The surface that this nanobody covers on its target, a plasmid stabilization protein, consists of a strand near the N-terminus and the helical face beside it. The strand exposes backbone groups, while the helices present aliphatic side chains bordered by charged ones. Every structure described here is computed, and each statement about binding comes from a prediction of the interface, not from a measurement.

Target sequence: MSLTYQLTLNRDAIKFVAKQERAVQERIRKSLLGLTVRPPVGDIRPMKGYDKRFRLRVGSYRILFEINHQEQVIYILAIDNRGDIY

Starting nanobody: EVQLVESGGRLVRTGGSLRLSCAASGFTFSSYSMGWFRQAPGKEREVVAAIERSAGITWHADFVKGRFTISRDNAKNTVYLQMNSLKPEDTAVYYCAANPYFWELGEEKFVYWGQGTQVTVSS

Predicted structure:
Amino acid sequence: MSLTYQLTLNRDAIKFVAKQERAVQERIRKSLLGLTVRPPVGDIRPMKGYDKRFRLRVGSYRILFEINHQEQVIYILAIDNRGDIY
Amino acid sequence: EVQLVESGGRLVRTGGSLRLSCAASGFTFSSYSMGWFRQAPGKEREVVAAIERSAGITWHADFVKGRFTISRDNAKNTVYLQMNSLKPEDTAVYYCAANPYFWELGEEKFVYWGQGTQVTVSS
């Protein structure tokens, strides 16, 4: 019942997380796993103007994702640091 | 003694399907991320897919996206690669490998390796 959703990343998201310190990598990993359970855990906000797009906040990091309930898959669209605008 | 043993590789026609398995022993399987790599003759070994230790997070290379799916069963100490819509370009020796860190997909970051299983896709 729990962990029925799979979460998939793209290569850019993996490369971004790979550049972070180990503690940050683990924090992001745990936060992403919170999205795969029902009800999902975390600081989740819907994105205005988008159906089924959300953001998850993890400290200064922002994770953009979409949920496909038919496939039971969570698609990570981007991971960034709010301070890293340029 | 650490062992990773791949199985399921065989000859299959273009468009066919295969499921590879990799049985792990001698280490705490559920503490490691797992990956599938492949190496065609005369080519560098390349990462195909990866799965983090709790099975909730995956990645697949663009050249297999939509066709291959990595999965794992921590109760059976086994990682799988479901291969659909196979093409001649998928012909290679497929290896499973273990890495304590999911985010680092470079071959050099994987600490345990199987001996490989041959997949051959005919026209």

Residues are numbered sequentially along each chain, not by an antibody scheme. In the binder's CDR2, E52 and R53 form salt bridges with target R29 and E26 respectively, and the backbone of G56 and T58 pairs with the target strand. In CDR3, residues Y101 to L105 lie mainly against the helices. Each variant is compared with the reference, the best design up to that point, which is initially the starting nanobody.

## Variant 1: position 52

The complex formed by the target and the binder bearing E52Y is predicted to be far looser than with the reference. The glutamate pairs with target R29, whereas the tyrosine finds no steady partner, and the neighbouring bridge from binder R53 to target E26 also disappears. The acid probably supports both pairs by offsetting the repulsion between binder R53 and target R29.

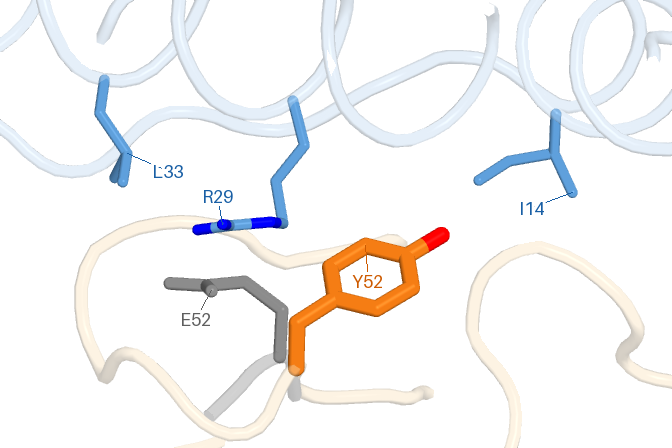
E52Y, with the old side chain in gray, the new one in orange and target I14, R29 and L33 in blue. Here and below, any dashes link polar atoms that lie close in one sampled model; some don't hold up in repeat predictions, and the text doesn't count them.

## Variant 2: positions 55, 102 and 103

With A55N+F102Y+W103F in place, predicted binding falls sharply. N55 lacks the backbone hydrogen bond that alanine makes to target Q6. Y102 leaves target L9 and I14 for Q25, E26 and R29, while F103 keeps part of the tryptophan's site. Both CDR2 salt bridges are lost, perhaps because the tyrosine intrudes on their partners, although no single replacement can be blamed.

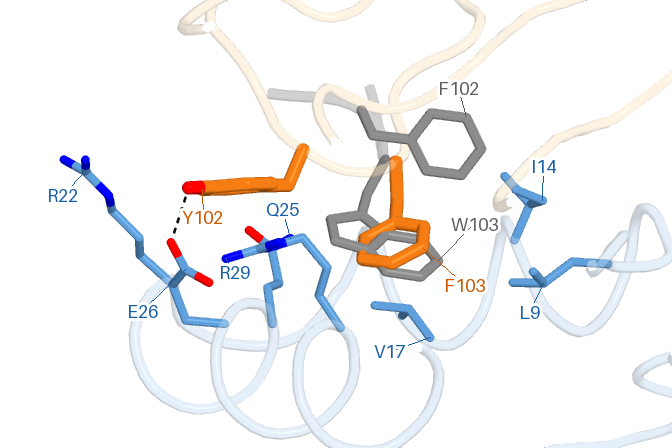
W103F and F102Y beside target L9, I14, Q25, E26 and R29.

## Variant 3: positions 56 and 105

Modelled binding to the target, given G56K+L105V, rises. K56 keeps the backbone bond to target L7 and adds a side chain that rests on L33, while binder T58 gains hydrogen bonds to the strand. In CDR3, the shorter V105 gives up target R11 and only grazes I14. The added contacts suggest that the benefit lies in CDR2, though the replacements are not separated. Both pass into the new reference.

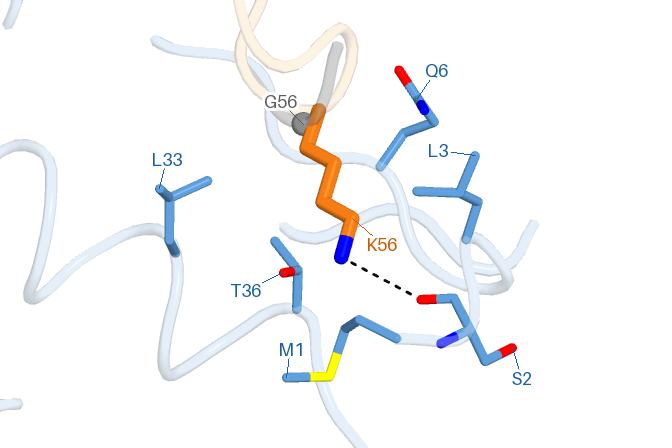
G56K with target Q6, L33 and T36.

## Variant 4: positions 57, 59 and 102

The binder bearing I57Y+W59M+F102I is expected to form a much looser complex than the reference. Binder residue 57 trades target L7 for T4, residue 59 moves from N10 and I14 to L7 and L9, and residue 102 leaves L9 and I14 for R29. The whole nanobody shifts, bringing its framework against target R11 and I14 and breaking both CDR2 salt bridges. The shapes of these side chains, beyond their hydrophobicity, seem to set the pose.

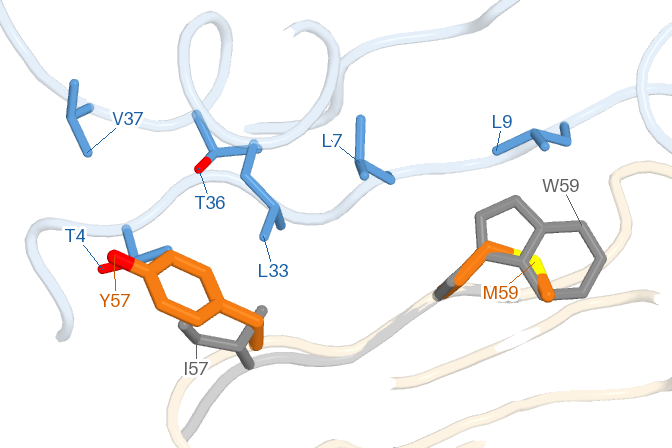
I57Y and W59M near target T4, L7, L9 and L33, with the old binder laid onto the new pose.

## Variant 5: positions 56, 58 and 59

With K56A+T58R+W59S in place, computed binding falls. Backbone pairing with target L7 and L9 survives, but A56 no longer reaches target L33, R58 exchanges hydrogen bonds to T8 for contact with Q6, and S59 retains I14 without N10. Strand pairing thus appears to benefit from the side chains around it.

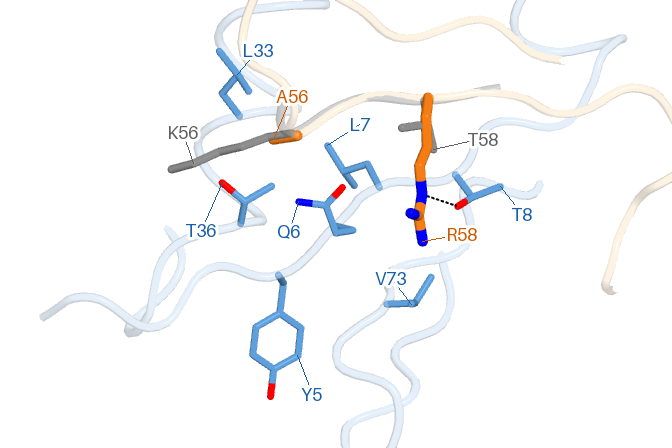
T58R and K56A along target Q6, L7, T8 and L33.

## Variant 6: position 53

Predicted binding, given R53E, drops. The arginine bridges to target E26 and lies against R29 despite their like charge; the glutamate holds on to neither. An acid might seem a natural partner for target R29, but it is probably repelled by target E26 and by the binder's own E52.

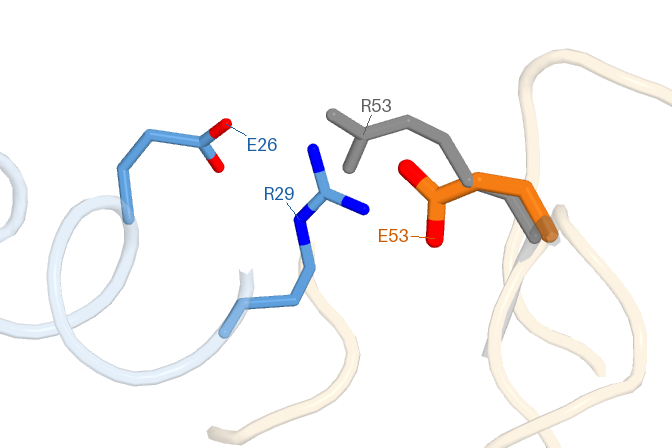
R53E opposite target E26 and R29.

## Variant 7: positions 52, 53 and 101

The complex with E52W+R53Y+Y101D is modelled as far looser than with the reference. W52 lies against target R29 and Y53 merely brushes it, so both CDR2 salt bridges are gone. In CDR3, D101 forms a new bridge with target R22, where the tyrosine had packed. That pair evidently fails to compensate, and aromatic bulk looks a poor substitute for charge in CDR2.

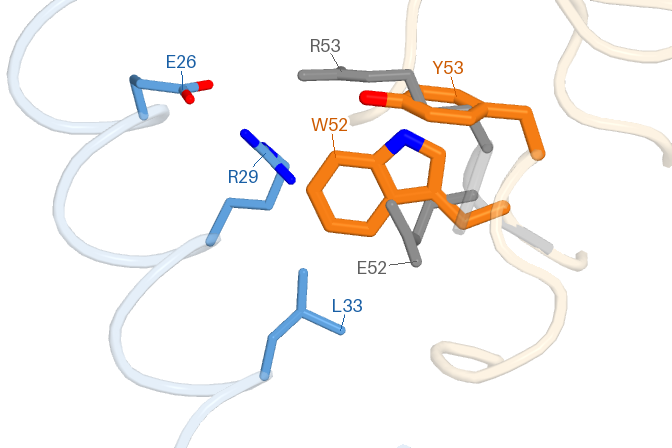
E52W and R53Y with target E26, R29 and L33.

## Variant 8: positions 53, 54 and 101

With R53S+S54P+Y101K in place, expected binding falls steeply. S53 cannot bridge to target E26, P54 makes only glancing contact with R29, and K101 loses the tyrosine's hold on R22. A missing charge pair, a constrained loop and a lysine facing an arginine are all plausible contributors.

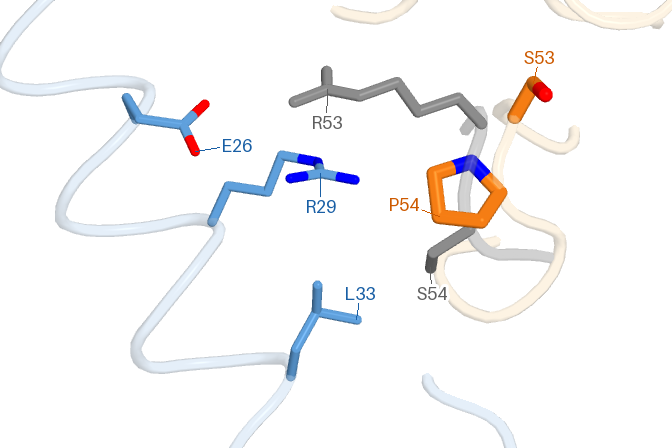
R53S and S54P near target E26, R29 and L33.

## Variant 9: position 58

Binding to the target, given T58H, is predicted to rise. Histidine preserves the backbone bonds to target L7, T8 and L9, and replaces the threonine's side-chain hydrogen bonds with packing against T8. Farther away, binder Y101 gains a hydrogen bond to target R22, and binder W103 reaches target I28 and the backbone of Q25. The ring may cover the strand better and help CDR3 settle. H58 joins the reference.

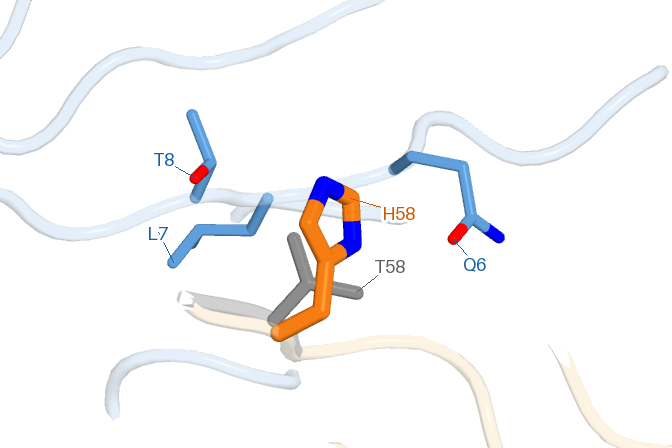
T58H against target Q6, L7 and T8.

## Variant 10: position 56

The complex bearing K56L is predicted to be about as tight as the reference, which is retained. Leucine keeps the lysine's backbone bond to target L7 and its contacts with L33 and T36, and adds T4. The lysine therefore seems to contribute through its aliphatic stem more than its charge.

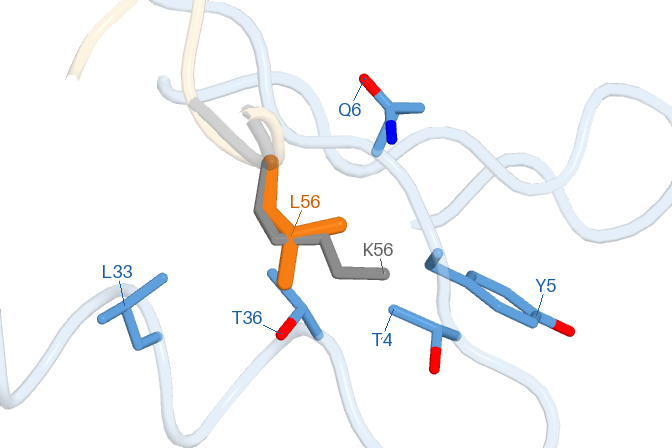
K56L among target T4, L33 and T36.

## Variant 11: position 103

With W103F in place, modelled binding stays level, and the reference is unchanged. The smaller ring still meets target I14, V17, Q25 and R29, but loses L9, I28, L32 and the hydrogen bond to the Q25 backbone. Binder E104 gains a hydrogen bond to target Q25, which may offset the loss. A phenyl ring appears sufficient here.

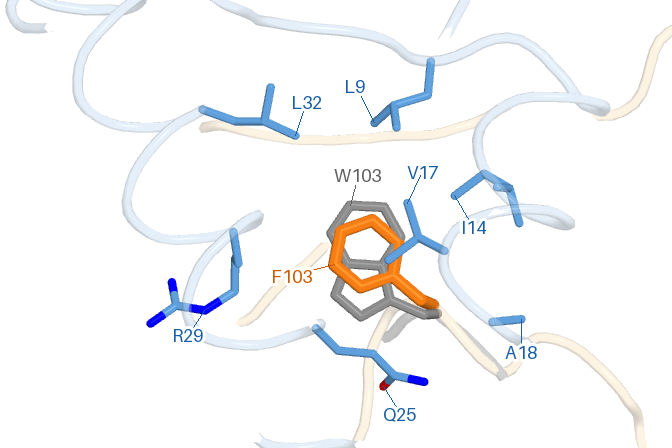
W103F within the site formed by target L9, I14, V17, Q25, R29 and L32.

## Variant 12: positions 52, 56 and 58

Computed binding, given E52D+K56G+H58T, drops. D52 maintains the bridge to target R29, but G56 has no side chain to offer L33 and T36, and T58 returns to hydrogen bonding with T8 in place of packing on it. Binder W103 also loses target I28. Undoing two earlier replacements is a likelier cause than shortening the acid.

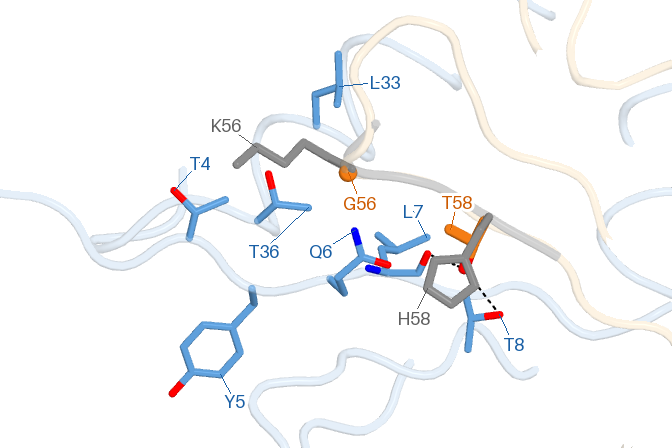
H58T and K56G beside target Q6, L7, T8, L33 and T36.

## Variant 13: positions 56, 103 and 105

The binder bearing K56L+W103F+V105L is expected to form a tighter complex than the reference. L56 adds target T4, F103 sits among I14, V17, A18, Q25, R29 and L32, and binder E104 engages target Q25. The first two replacements are each neutral alone, which points to V105L or to the combination. Leucine and valine both touch target I14, however, so the contacts do not settle the cause. All three enter the reference.

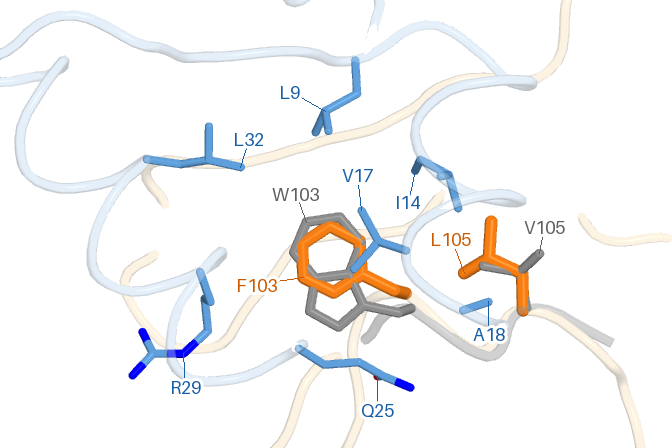
W103F and V105L with target I14, V17, A18, Q25, R29 and L32.

## Variant 14: positions 54 and 57

With S54R+I57V in place, predicted binding falls greatly. In the reference, S54 just grazes target L33 and I57 rests on L7 and L33. The variant cannot be placed reliably on the target, so its contacts are unknown. A bulky cation near target R29 or reduced hydrophobic filling at binder position 57 could be responsible.

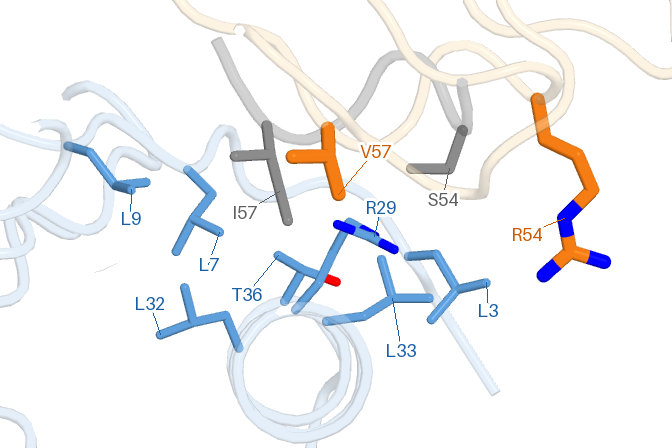
I57V and S54R with target L7, R29, L32 and L33.

## Variant 15: positions 103 and 107

Modelled binding, given F103Q+E107A, drops sharply. Q103 hydrogen bonds to target Q25 and keeps V17 and A18, but relinquishes I14, R29 and L32; binder E104 also lets go of target Q25. Binder residue 107 has no steady target contact in either form. Loss of the ring from a largely nonpolar site is the simpler explanation, although an indirect effect of E107A remains possible.

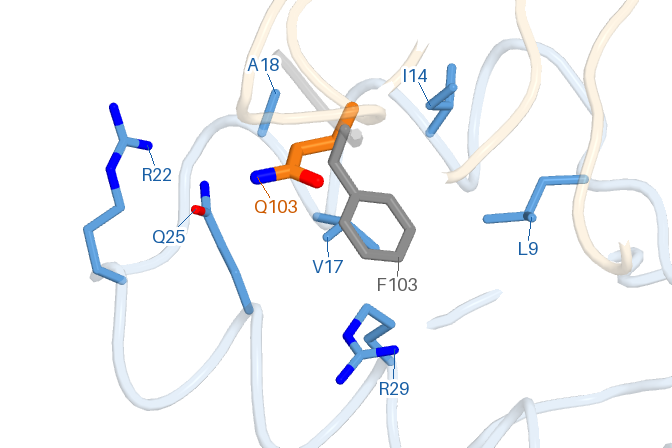
F103Q facing target I14, V17, A18, Q25 and R29.

## Variant 16: positions 52 and 56

The complex with E52D+L56N is predicted to be about as tight as the reference, which stays in place. D52 still bridges to target R29. N56 loses target L33 but keeps T4 and T36, and forms hydrogen bonds to T36 and the Y5 backbone. Unless opposing effects cancel, either acid serves at binder position 52, and polar contacts can stand in for nonpolar ones at 56.

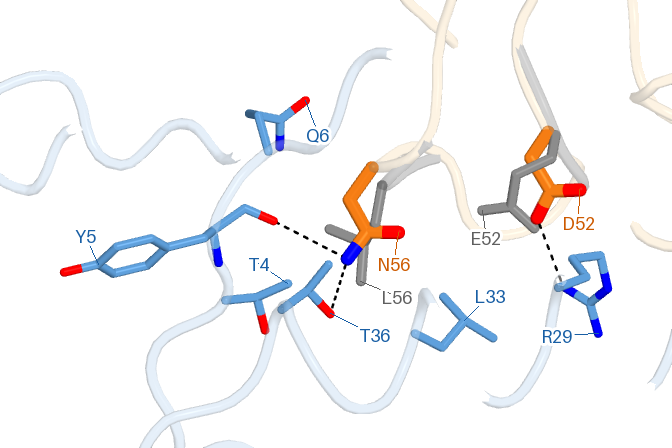
L56N and E52D with target T4, Y5, R29, L33 and T36.

## Variant 17: position 103

With F103S in place, expected binding falls. Serine touches only target I14 and V17, giving up A18, Q25, R29 and L32. Binder F102 moves from target I14 towards V17 and R29, perhaps partly filling the vacancy. This single replacement supports the inference that the site prefers a large aromatic side chain.

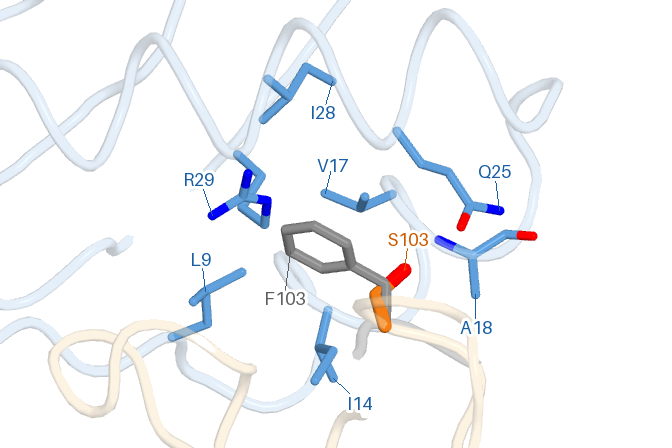
F103S near target I14, V17, A18, Q25 and R29.

## Variant 18: positions 56 and 101

Binding to the target, given L56G+Y101R, is computed to drop steeply. G56 retains the backbone bond to target L7 but sheds T4, L33 and T36. R101 hydrogen bonds to target Q25 and the Q20 backbone, yet brings its positive charge close to R22. Lost packing and repulsion may both outweigh the new bonds.

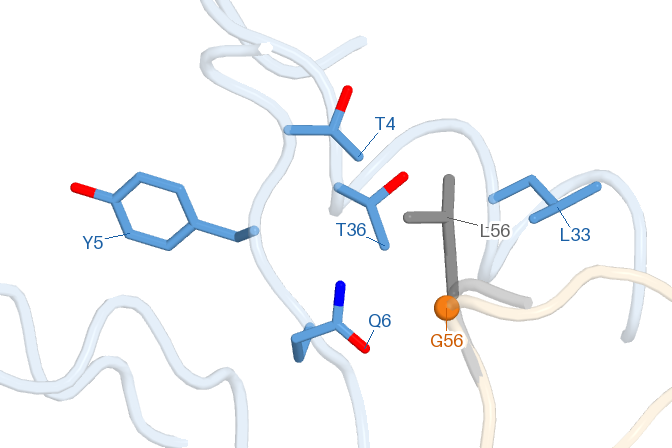
L56G beside target T4, L33 and T36.

## Variant 19: positions 52, 58 and 101

The complex bearing E52Q+H58N+Y101F is predicted to be far looser than with the reference. Q52 touches target R29 without a salt bridge, N58 hydrogen bonds to Q6 and T8 where the histidine had packed, and F101 scarcely reaches R22. The outcome agrees with the other variants that remove the acid at binder position 52, though all three replacements may contribute.

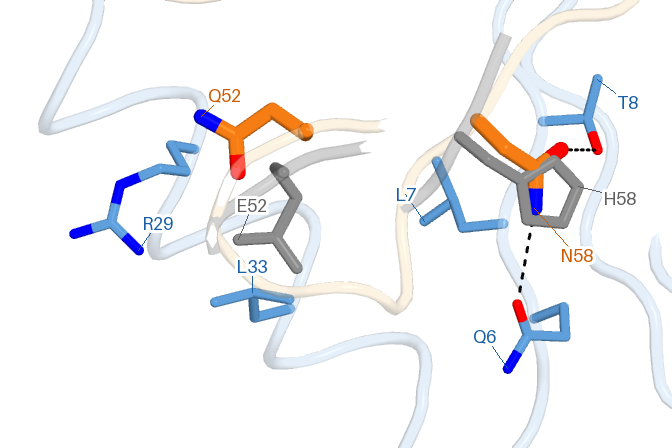
H58N and E52Q with target Q6, T8 and R29.

## The resulting design

The best design of the series is variant 13, which differs from the start by G56L+T58H+W103F, position 105 having returned to leucine. It is predicted to bind far better than the starting nanobody, and its interface is modelled with confidence.

Final nanobody: EVQLVESGGRLVRTGGSLRLSCAASGFTFSSYSMGWFRQAPGKEREVVAAIERSALIHWHADFVKGRFTISRDNAKNTVYLQMNSLKPEDTAVYYCAANPYFFELGEEKFVYWGQGTQVTVSS

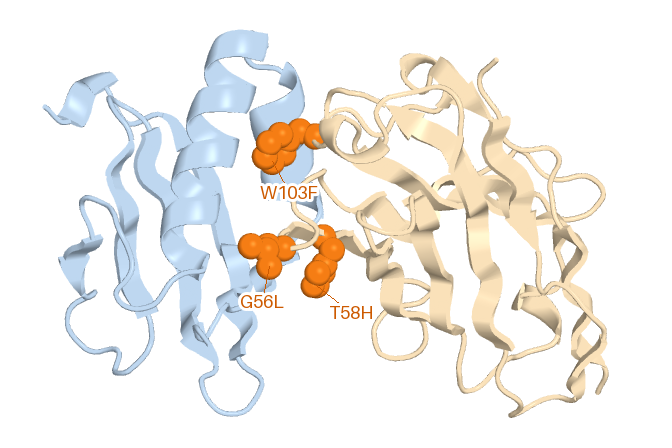
The final complex, with the target in pale blue, the binder in pale orange and the side chains that differ from the start as orange spheres.

Against this target, the predictions favor a charge pair in CDR2: an acid at binder position 52 for target R29, and arginine at 53 for target E26. Along the target strand they favor backbone pairing supported by side chains. Binder position 56 does best with a residue long enough to reach target L33 or T36, such as leucine, lysine or, alongside D52, asparagine, and position 58 with histidine lying over target T8.

On the helical face, the predictions favor phenylalanine or tryptophan at binder position 103, leucine at 105 in the best combination, and Y101 beside target R22, which also pairs with the unvaried binder E104. Binder I57, W59, Y101 and F102 are best retained, with the caution that they are only ever replaced together with other residues. The changes to avoid are those that neutralize or reverse the CDR2 charges, shrink position 56 to glycine or alanine, put a polar side chain in place of the ring at 103, or set a positive charge at 101 opposite target R22.